Biochemist: Which surface does this minibinder cover? The target is an anti-sigma factor antagonist from Amycolatopsis.

Target sequence: MDDATRAGSPLLRISHRCVGTTHVIEVAGEVDAATAPELGRAAGPEFVDPAVAGLVVDLTGVGFIDSAGLTMLARLHSRTRERGAAFTVVAATHAVKRALRITGLDELFTVASELDGDLRPE

Starting binder sequence: MSERERRAILLRLIALKEELEGIDKRLAEEVNRLLNRAIELFDDDEKWEQNQPKIEKQIERIEKLAKEAQ

In silico complex, binder last:
Amino acid sequence: MDDATRAGSPLLRISHRCVGTTHVIEVAGEVDAATAPELGRAAGPEFVDPAVAGLVVDLTGVGFIDSAGLTMLARLHSRTRERGAAFTVVAATHAVKRALRITGLDELFTVASELDGDLRPE
Amino acid sequence: MSERERRAILLRLIALKEELEGIDKRLAEEVNRLLNRAIELFDDDEKWEQNQPKIEKQIERIEKLAKEAQ
Repeated sequence: MDDATRAGSPLLRISHRCVGTTHVIEVAGEVDAATAPELGRAAGPEFVDPAVAGLVVDLTGVGFIDSAGLTMLARLHSRTRERGAAFTVVAATHAVKRALRITGLDELFTVASELDGDLRPE
Repeated sequence: MSERERRAILLRLIALKEELEGIDKRLAEEVNRLLNRAIELFDDDEKWEQNQPKIEKQIERIEKLAKEAQ
């Protein structure tokens, strides 16, 4: 059995952290039609928990995003705003920055180039 | 200018996809393919100009179908 194949090949990895009232979702890999639903499910609990005041979607590890990924981000933004919570996207790679710029989503979202120091893992 | 118009088309497609998710998943997938094509063409002025009328015509068609599905 080749565990190295599993460790080296996931299309999308998602992890969650809560820092105070901010939920940080860290995403690595590719966000497309096959994987965007998983991002949507990972963000789902935040929309029912009134204690969450902010959602941060950290795309630092994302090397590719397409229309499905972009529309999922727009949906998450809309739902987060409906609950009065803050929504921030961290975009570091050229591919993600370009996609947000050309769609105008960088004017709709709060976009940061790096994760806030208070939110970074130890 | 032309870039501002291109951005407006992409944002229109995103909004349309979001609308269709709850109405007609097949049309939502058509919008995804159209949006991916527009993203691919965005920085190529010649290809964008060649394809913009087709993209707009397809948006109009999908918008009419979305209205009928409601």

Structural biologist: Two binder helices lie across a mostly helical patch. One side runs from the target's D66 to R75, and the other from R98 to about E107, with nonpolar I102 and L105 among polar and charged neighbours. The structures and outcomes here are all computed, and each effect comes from comparing predicted interfaces rather than from measurement. Every mutant is compared with the best design so far. In our discussion, residues numbered 66 or higher belong to the target, and swaps are always in the binder.

Biochemist: What does I to M at position 39 do?

Structural biologist: It brings a large predicted gain. In the binder's second helix, I39 touches I102 and makes a backbone hydrogen bond to R98. M39 keeps both and also reaches L70 and A99. Methionine is longer and unbranched, so it probably fills a nonpolar space that isoleucine cannot. M39 is carried forward.

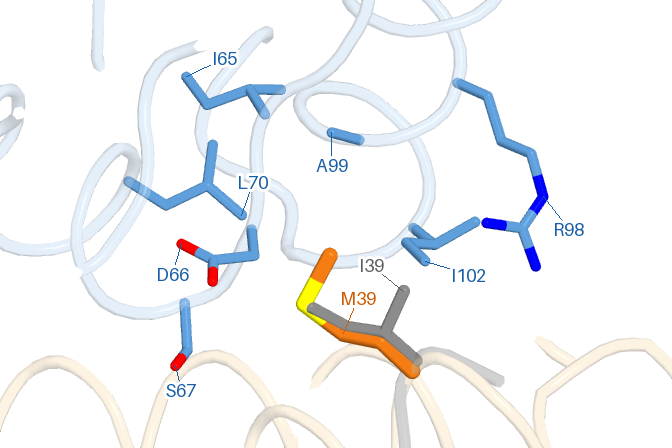
The swap of I to M at position 39, with the old side chain gray, the new one orange and target residues, including L70, R98, A99 and I102, blue. Only one of the repeated predictions is pictured each time, with dashes for its possible hydrogen bonds; the text goes by what most predictions agree on, which may be fewer bonds.

Biochemist: How about E to L at position 21 with N to E at position 32?

Structural biologist: That mutant is predicted to bind more weakly. Position 21, in the first helix, only grazes the target with either residue. N32, in the second, has a backbone hydrogen bond to S67 and touches A68, whereas E32 loses these and puts a negative charge near D66. The binder's I14 and K17 also lose contacts with T71. Repulsion is plausible, though the swaps are not separated, and neither is kept.

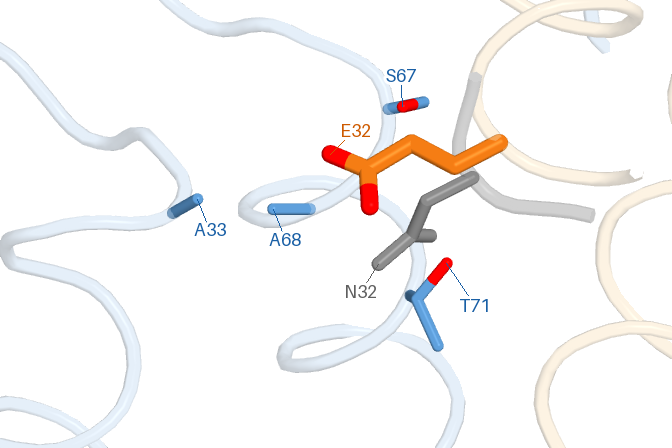
The swap of N to E at position 32, with the target's S67, A68 and T71.

Biochemist: And L to F at position 10?

Structural biologist: A large predicted loss, so leucine stays. Both side chains rest against I102 and T103 from the first helix, but with F10 the binder's E18 and N36 lose contacts elsewhere. I infer that the ring is too bulky and shifts the helices.

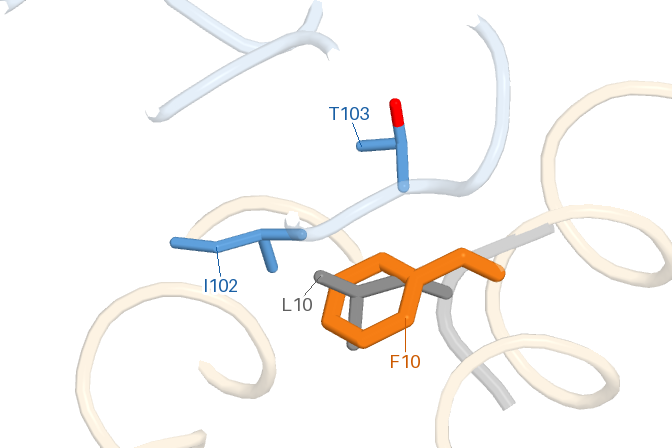
The swap of L to F at position 10, with the target's I102 and T103.

Biochemist: What happens with E to F at position 3?

Structural biologist: This one is predicted to bind more tightly. Near the start of the first helix, E3 forms a salt bridge with R101, and F3 lies against that arginine instead. An aromatic ring can suit arginine's long chain and flat charged end, although the contacts alone don't show why it is preferred here. F3 joins the best design so far.

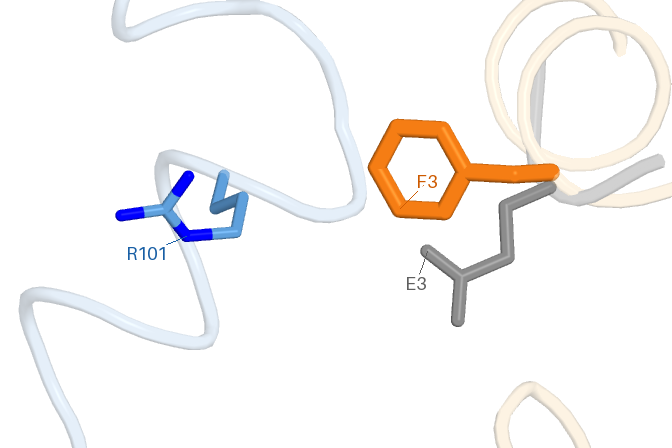
The swap of E to F at position 3, with the target's R101.

Biochemist: Does E to K at position 19 matter?

Structural biologist: Predicted binding is essentially unchanged. Neither residue makes a lasting contact with the target from this spot in the first helix, which probably explains why reversing the charge does so little. E19 remains.

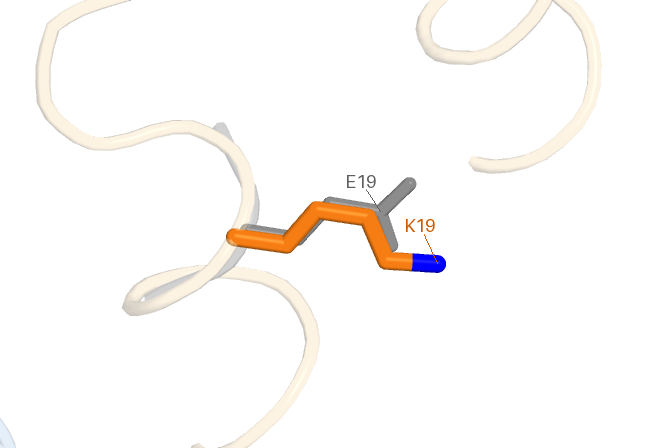
The swap of E to K at position 19, with no target residue close enough to be drawn.

Biochemist: What about N to W at position 32 with L to Y at position 35?

Structural biologist: The pair is predicted to bind much more weakly, and is dropped. N32 and L35 both sit against S67, with N32 also touching A68. The mutant cannot be placed reliably on the target, so there are no new contacts to interpret. Two large rings may simply not fit beside such small residues.

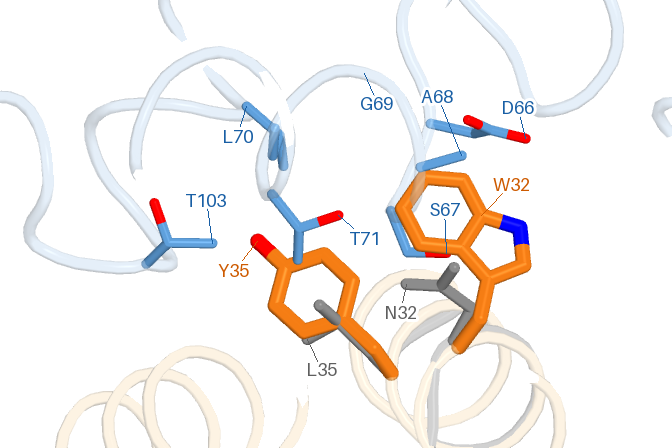
The swaps of N to W at position 32 and L to Y at position 35, laid onto the earlier design's pose near the target's D66, S67 and A68.

Biochemist: And D to Y at position 43?

Structural biologist: The predicted loss is large. D43, in the loop after the second helix, forms a salt bridge with R98. Tyrosine has no charge to offer, and the mutant's position on the target becomes uncertain. The bridge may be an anchor, or the loop may not accommodate the ring. D43 stays.

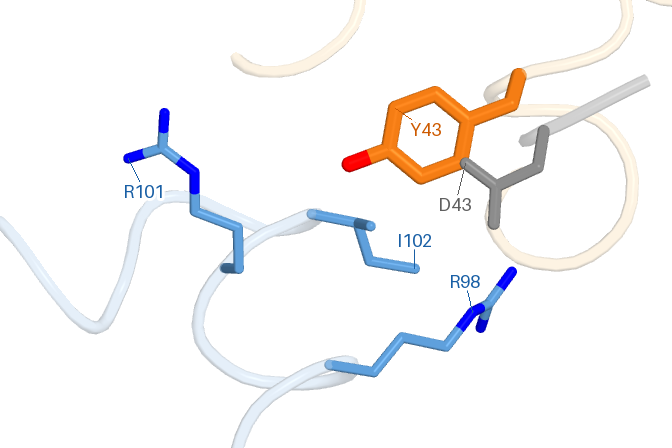
The swap of D to Y at position 43, with the target's R98, R101 and I102.

Biochemist: How does R to S at position 7 fare with E to R at position 18?

Structural biologist: Together they give a large predicted loss. Both are in the first helix. R7 lies along I102, T103 and G104 and forms a salt bridge with E107, while the shorter S7 hydrogen bonds to the backbone of I102 and G104. R18 keeps E18's hydrogen bond to S78 and adds contact with T71, A74 and R75, but it brings a positive charge beside R75, which may be costly. This mutant alone cannot assign the blame, and it is set aside.

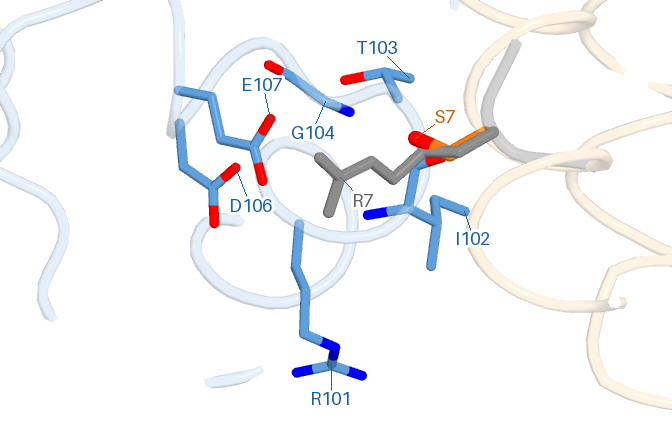
The swap of R to S at position 7, with the target's I102, T103, G104 and E107.

Biochemist: And R to S at position 7 with N to S at position 32?

Structural biologist: That combination yields a predicted gain. S7 again trades the E107 salt bridge for hydrogen bonds to the backbone of I102 and G104. S32 keeps the backbone hydrogen bond to S67 but sheds asparagine's packing against S67 and A68. Small side chains may let the helices settle more comfortably, though neither swap can be credited alone. Since S7 appears in both mutants, R18 becomes the likelier cause of the previous loss. Both serines are carried forward.

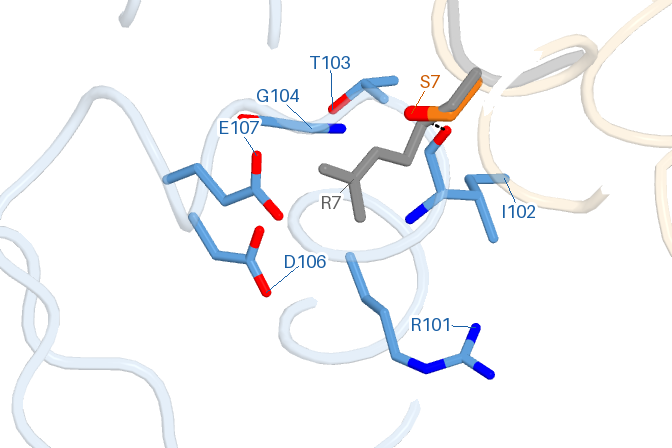
The swap of R to S at position 7, with target residues including R101, I102, G104 and E107.

Biochemist: What does F to Y at position 3 do?

Structural biologist: It is predicted to bind far more weakly. F3 now touches both R101 and I102, whereas Y3 holds no stable contact. The hydrogen bonds from S7 to G104 and from S32 to S67 also disappear. Perhaps the added hydroxyl disturbs how the binder sits, but the contacts don't fully explain so large an effect. F3 stays.

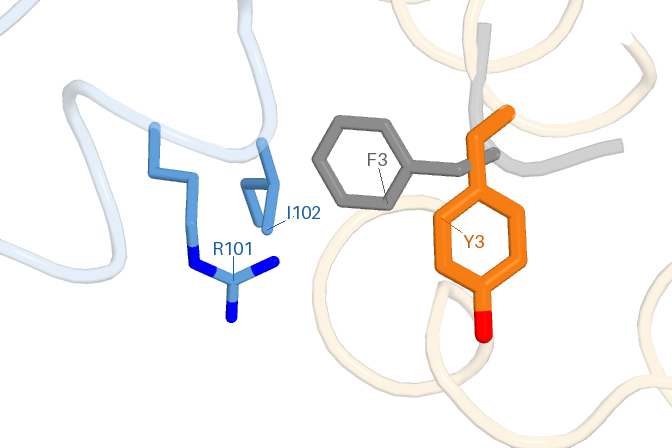
The swap of F to Y at position 3, with the target's R101 and I102.

Biochemist: How about K to L at position 17 with E to A at position 21?

Structural biologist: There is no clear predicted gain or loss. L17 touches T71 from the first helix, as K17 does. E21 forms a salt bridge with R75 in the best design so far, and A21 merely brushes it. Meanwhile E18 gains contact with T71 and S32 adds a hydrogen bond to S67. Either the bridge matters little or the changes offset each other. Neither swap is adopted.

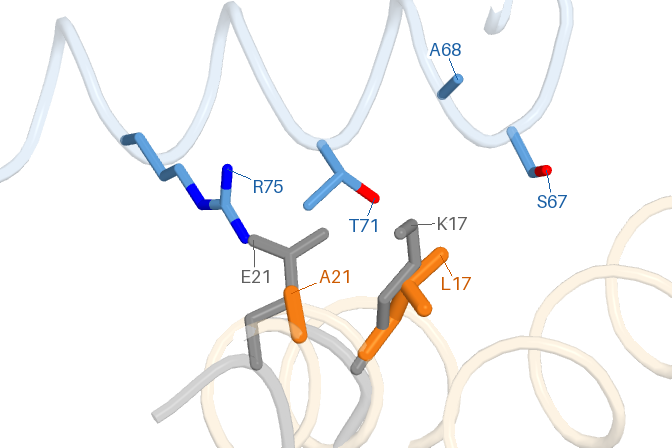
The swaps of K to L at position 17 and E to A at position 21, with the target's S67, A68, T71 and R75.

Biochemist: And L to S at position 11?

Structural biologist: Weaker binding is predicted. L11, in the first helix, lightly touches T103 and L105. S11 makes a hydrogen bond to the backbone of T103, while E18 loses contact with A74. The new bond apparently does not repay the loss of leucine, which may shield this edge or support the helix. L11 is retained.

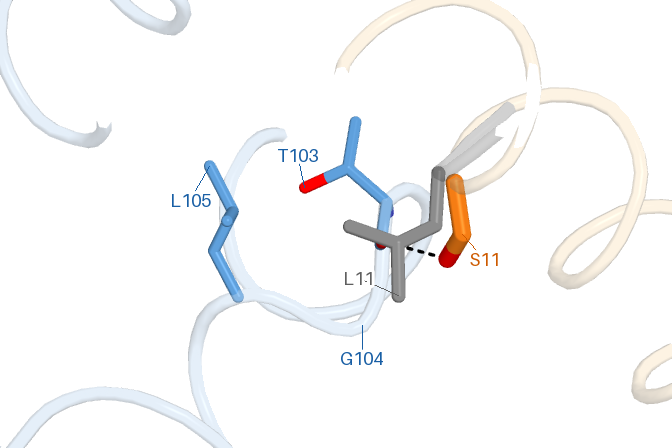
The swap of L to S at position 11, with the target's T103, G104 and L105.

Biochemist: What about F to T at position 42?

Structural biologist: That swap brings a large predicted loss. F42, at the end of the second helix, leans on I102. T42 gives this up for a hydrogen bond to R98, and contacts shift along the first helix, with S7 losing G104 and E18 losing A74. A small polar residue probably cannot replace the ring's nonpolar cover of I102, so F42 stays.

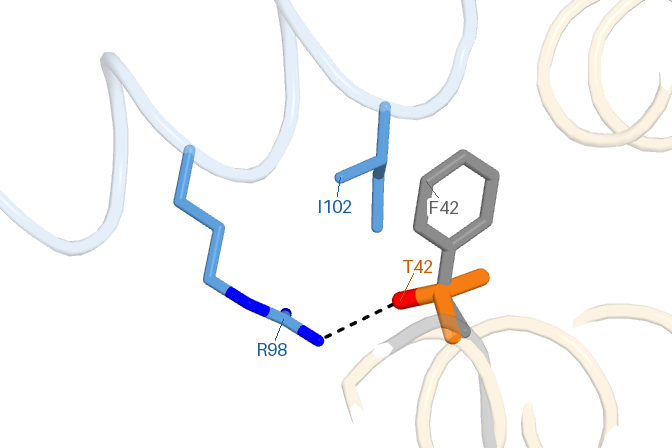
The swap of F to T at position 42, with the target's R98 and I102.

Biochemist: What comes of F to E at position 3?

Structural biologist: Predicted binding is about the same. The salt bridge to R101 returns in place of the ring's contacts with R101 and I102, and S7 loses its bond to G104. Phenylalanine was favored before the serines arrived, so its advantage seems to depend on the surrounding sequence. The best design so far keeps F3.

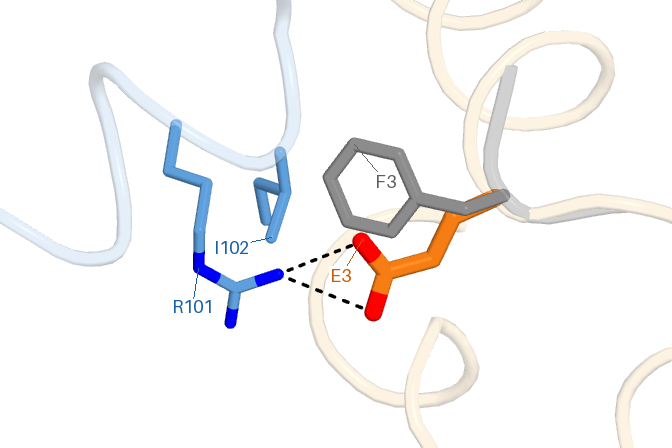
The swap of F to E at position 3, with the target's R101 and I102.

Biochemist: And K to Q at position 17 with E to M at position 18?

Structural biologist: The mutant is predicted to bind more tightly. Q17 keeps lysine's contact with T71 and adds a hydrogen bond to it. E18 touches A74 and hydrogen bonds to the backbone of R75. M18 spreads across T71, A74 and R75, still with a backbone hydrogen bond to R75. R18 reached those residues too, so methionine may suit them by giving the reach without the positive charge. The two swaps cannot be judged separately, and both are carried forward.

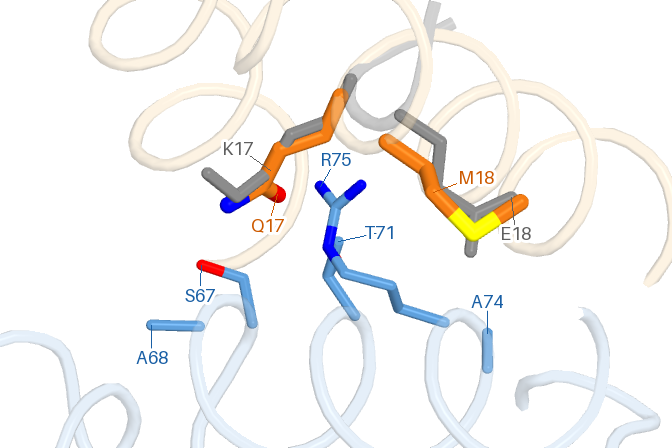
The swaps of K to Q at position 17 and E to M at position 18, with the target's T71, A74 and R75.

Biochemist: How does Q to Y at position 17 do with N to L at position 36?

Structural biologist: The result is a large predicted loss. Y17 still touches T71 and reaches R75, moving its hydrogen bond to the arginine. In the second helix, N36 hydrogen bonds to both the backbone and side chain of S67, while L36 can only rest against it. M39 also loses its backbone bond to R98. I suspect the missing S67 bonds, but tyrosine's bulk could contribute. Neither swap is kept.

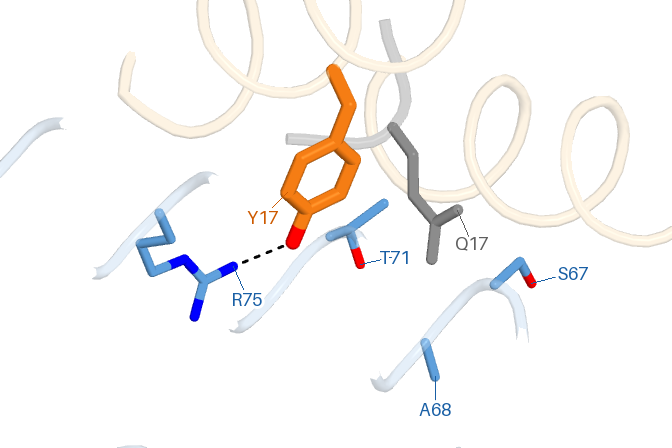
The swap of Q to Y at position 17, with the target's S67, A68, T71 and R75.

Biochemist: What about F to M at position 3 with S to A at position 32?

Structural biologist: Predicted binding hardly moves. M3 has no lasting contact to replace those of F3, and S7 loses its bond to G104. A32 gives up serine's side-chain hydrogen bond to S67 but keeps the backbone one. This suggests that neither the ring nor the hydroxyl is essential. F3 and S32 remain.

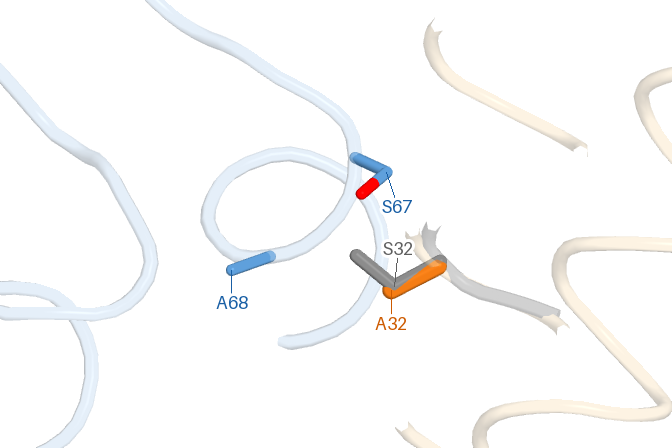
The swap of S to A at position 32, with the target's S67 and A68.

Biochemist: Which design comes out best overall?

Structural biologist: The one carrying F3, S7, Q17, M18, S32 and M39. Its modelled interface is confident, and it is predicted to bind much more tightly than the starting design.

Final binder sequence: MSFRERSAILLRLIALQMELEGIDKRLAEEVSRLLNRAMELFDDDEKWEQNQPKIEKQIERIEKLAKEAQ

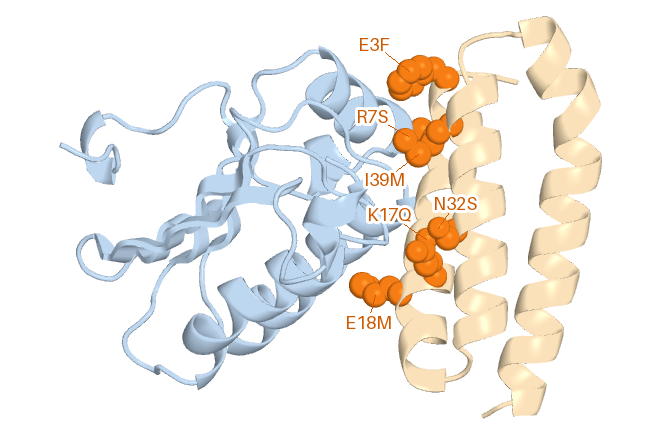
The whole final complex, with the target pale blue, the binder pale orange and the side chains that differ from the start as orange spheres.

Biochemist: So what does this target want from a binder?

Structural biologist: The predictions favor well-fitted nonpolar side chains around the target's I102. On the binder, that means methionine at 39 reaching L70 and A99, phenylalanine at 42, and leucine at 10 and 11. Around that core they favor aspartate at 43 for R98 and, on evidence from paired swaps, serine at 7 against the target's backbone, a small residue at 32 and asparagine at 36 for S67, and glutamine at 17 with methionine at 18 along T71 to R75. Position 3 accepts phenylalanine or glutamate beside R101, and position 19 appears indifferent to charge.

They disfavor phenylalanine at 10, tyrosine at 3 or 43, and small polar replacements at 11 or 42, even when these add a hydrogen bond. Less certainly, they argue against bulky rings beside S67, a negative charge near D66 and a positive one against R75.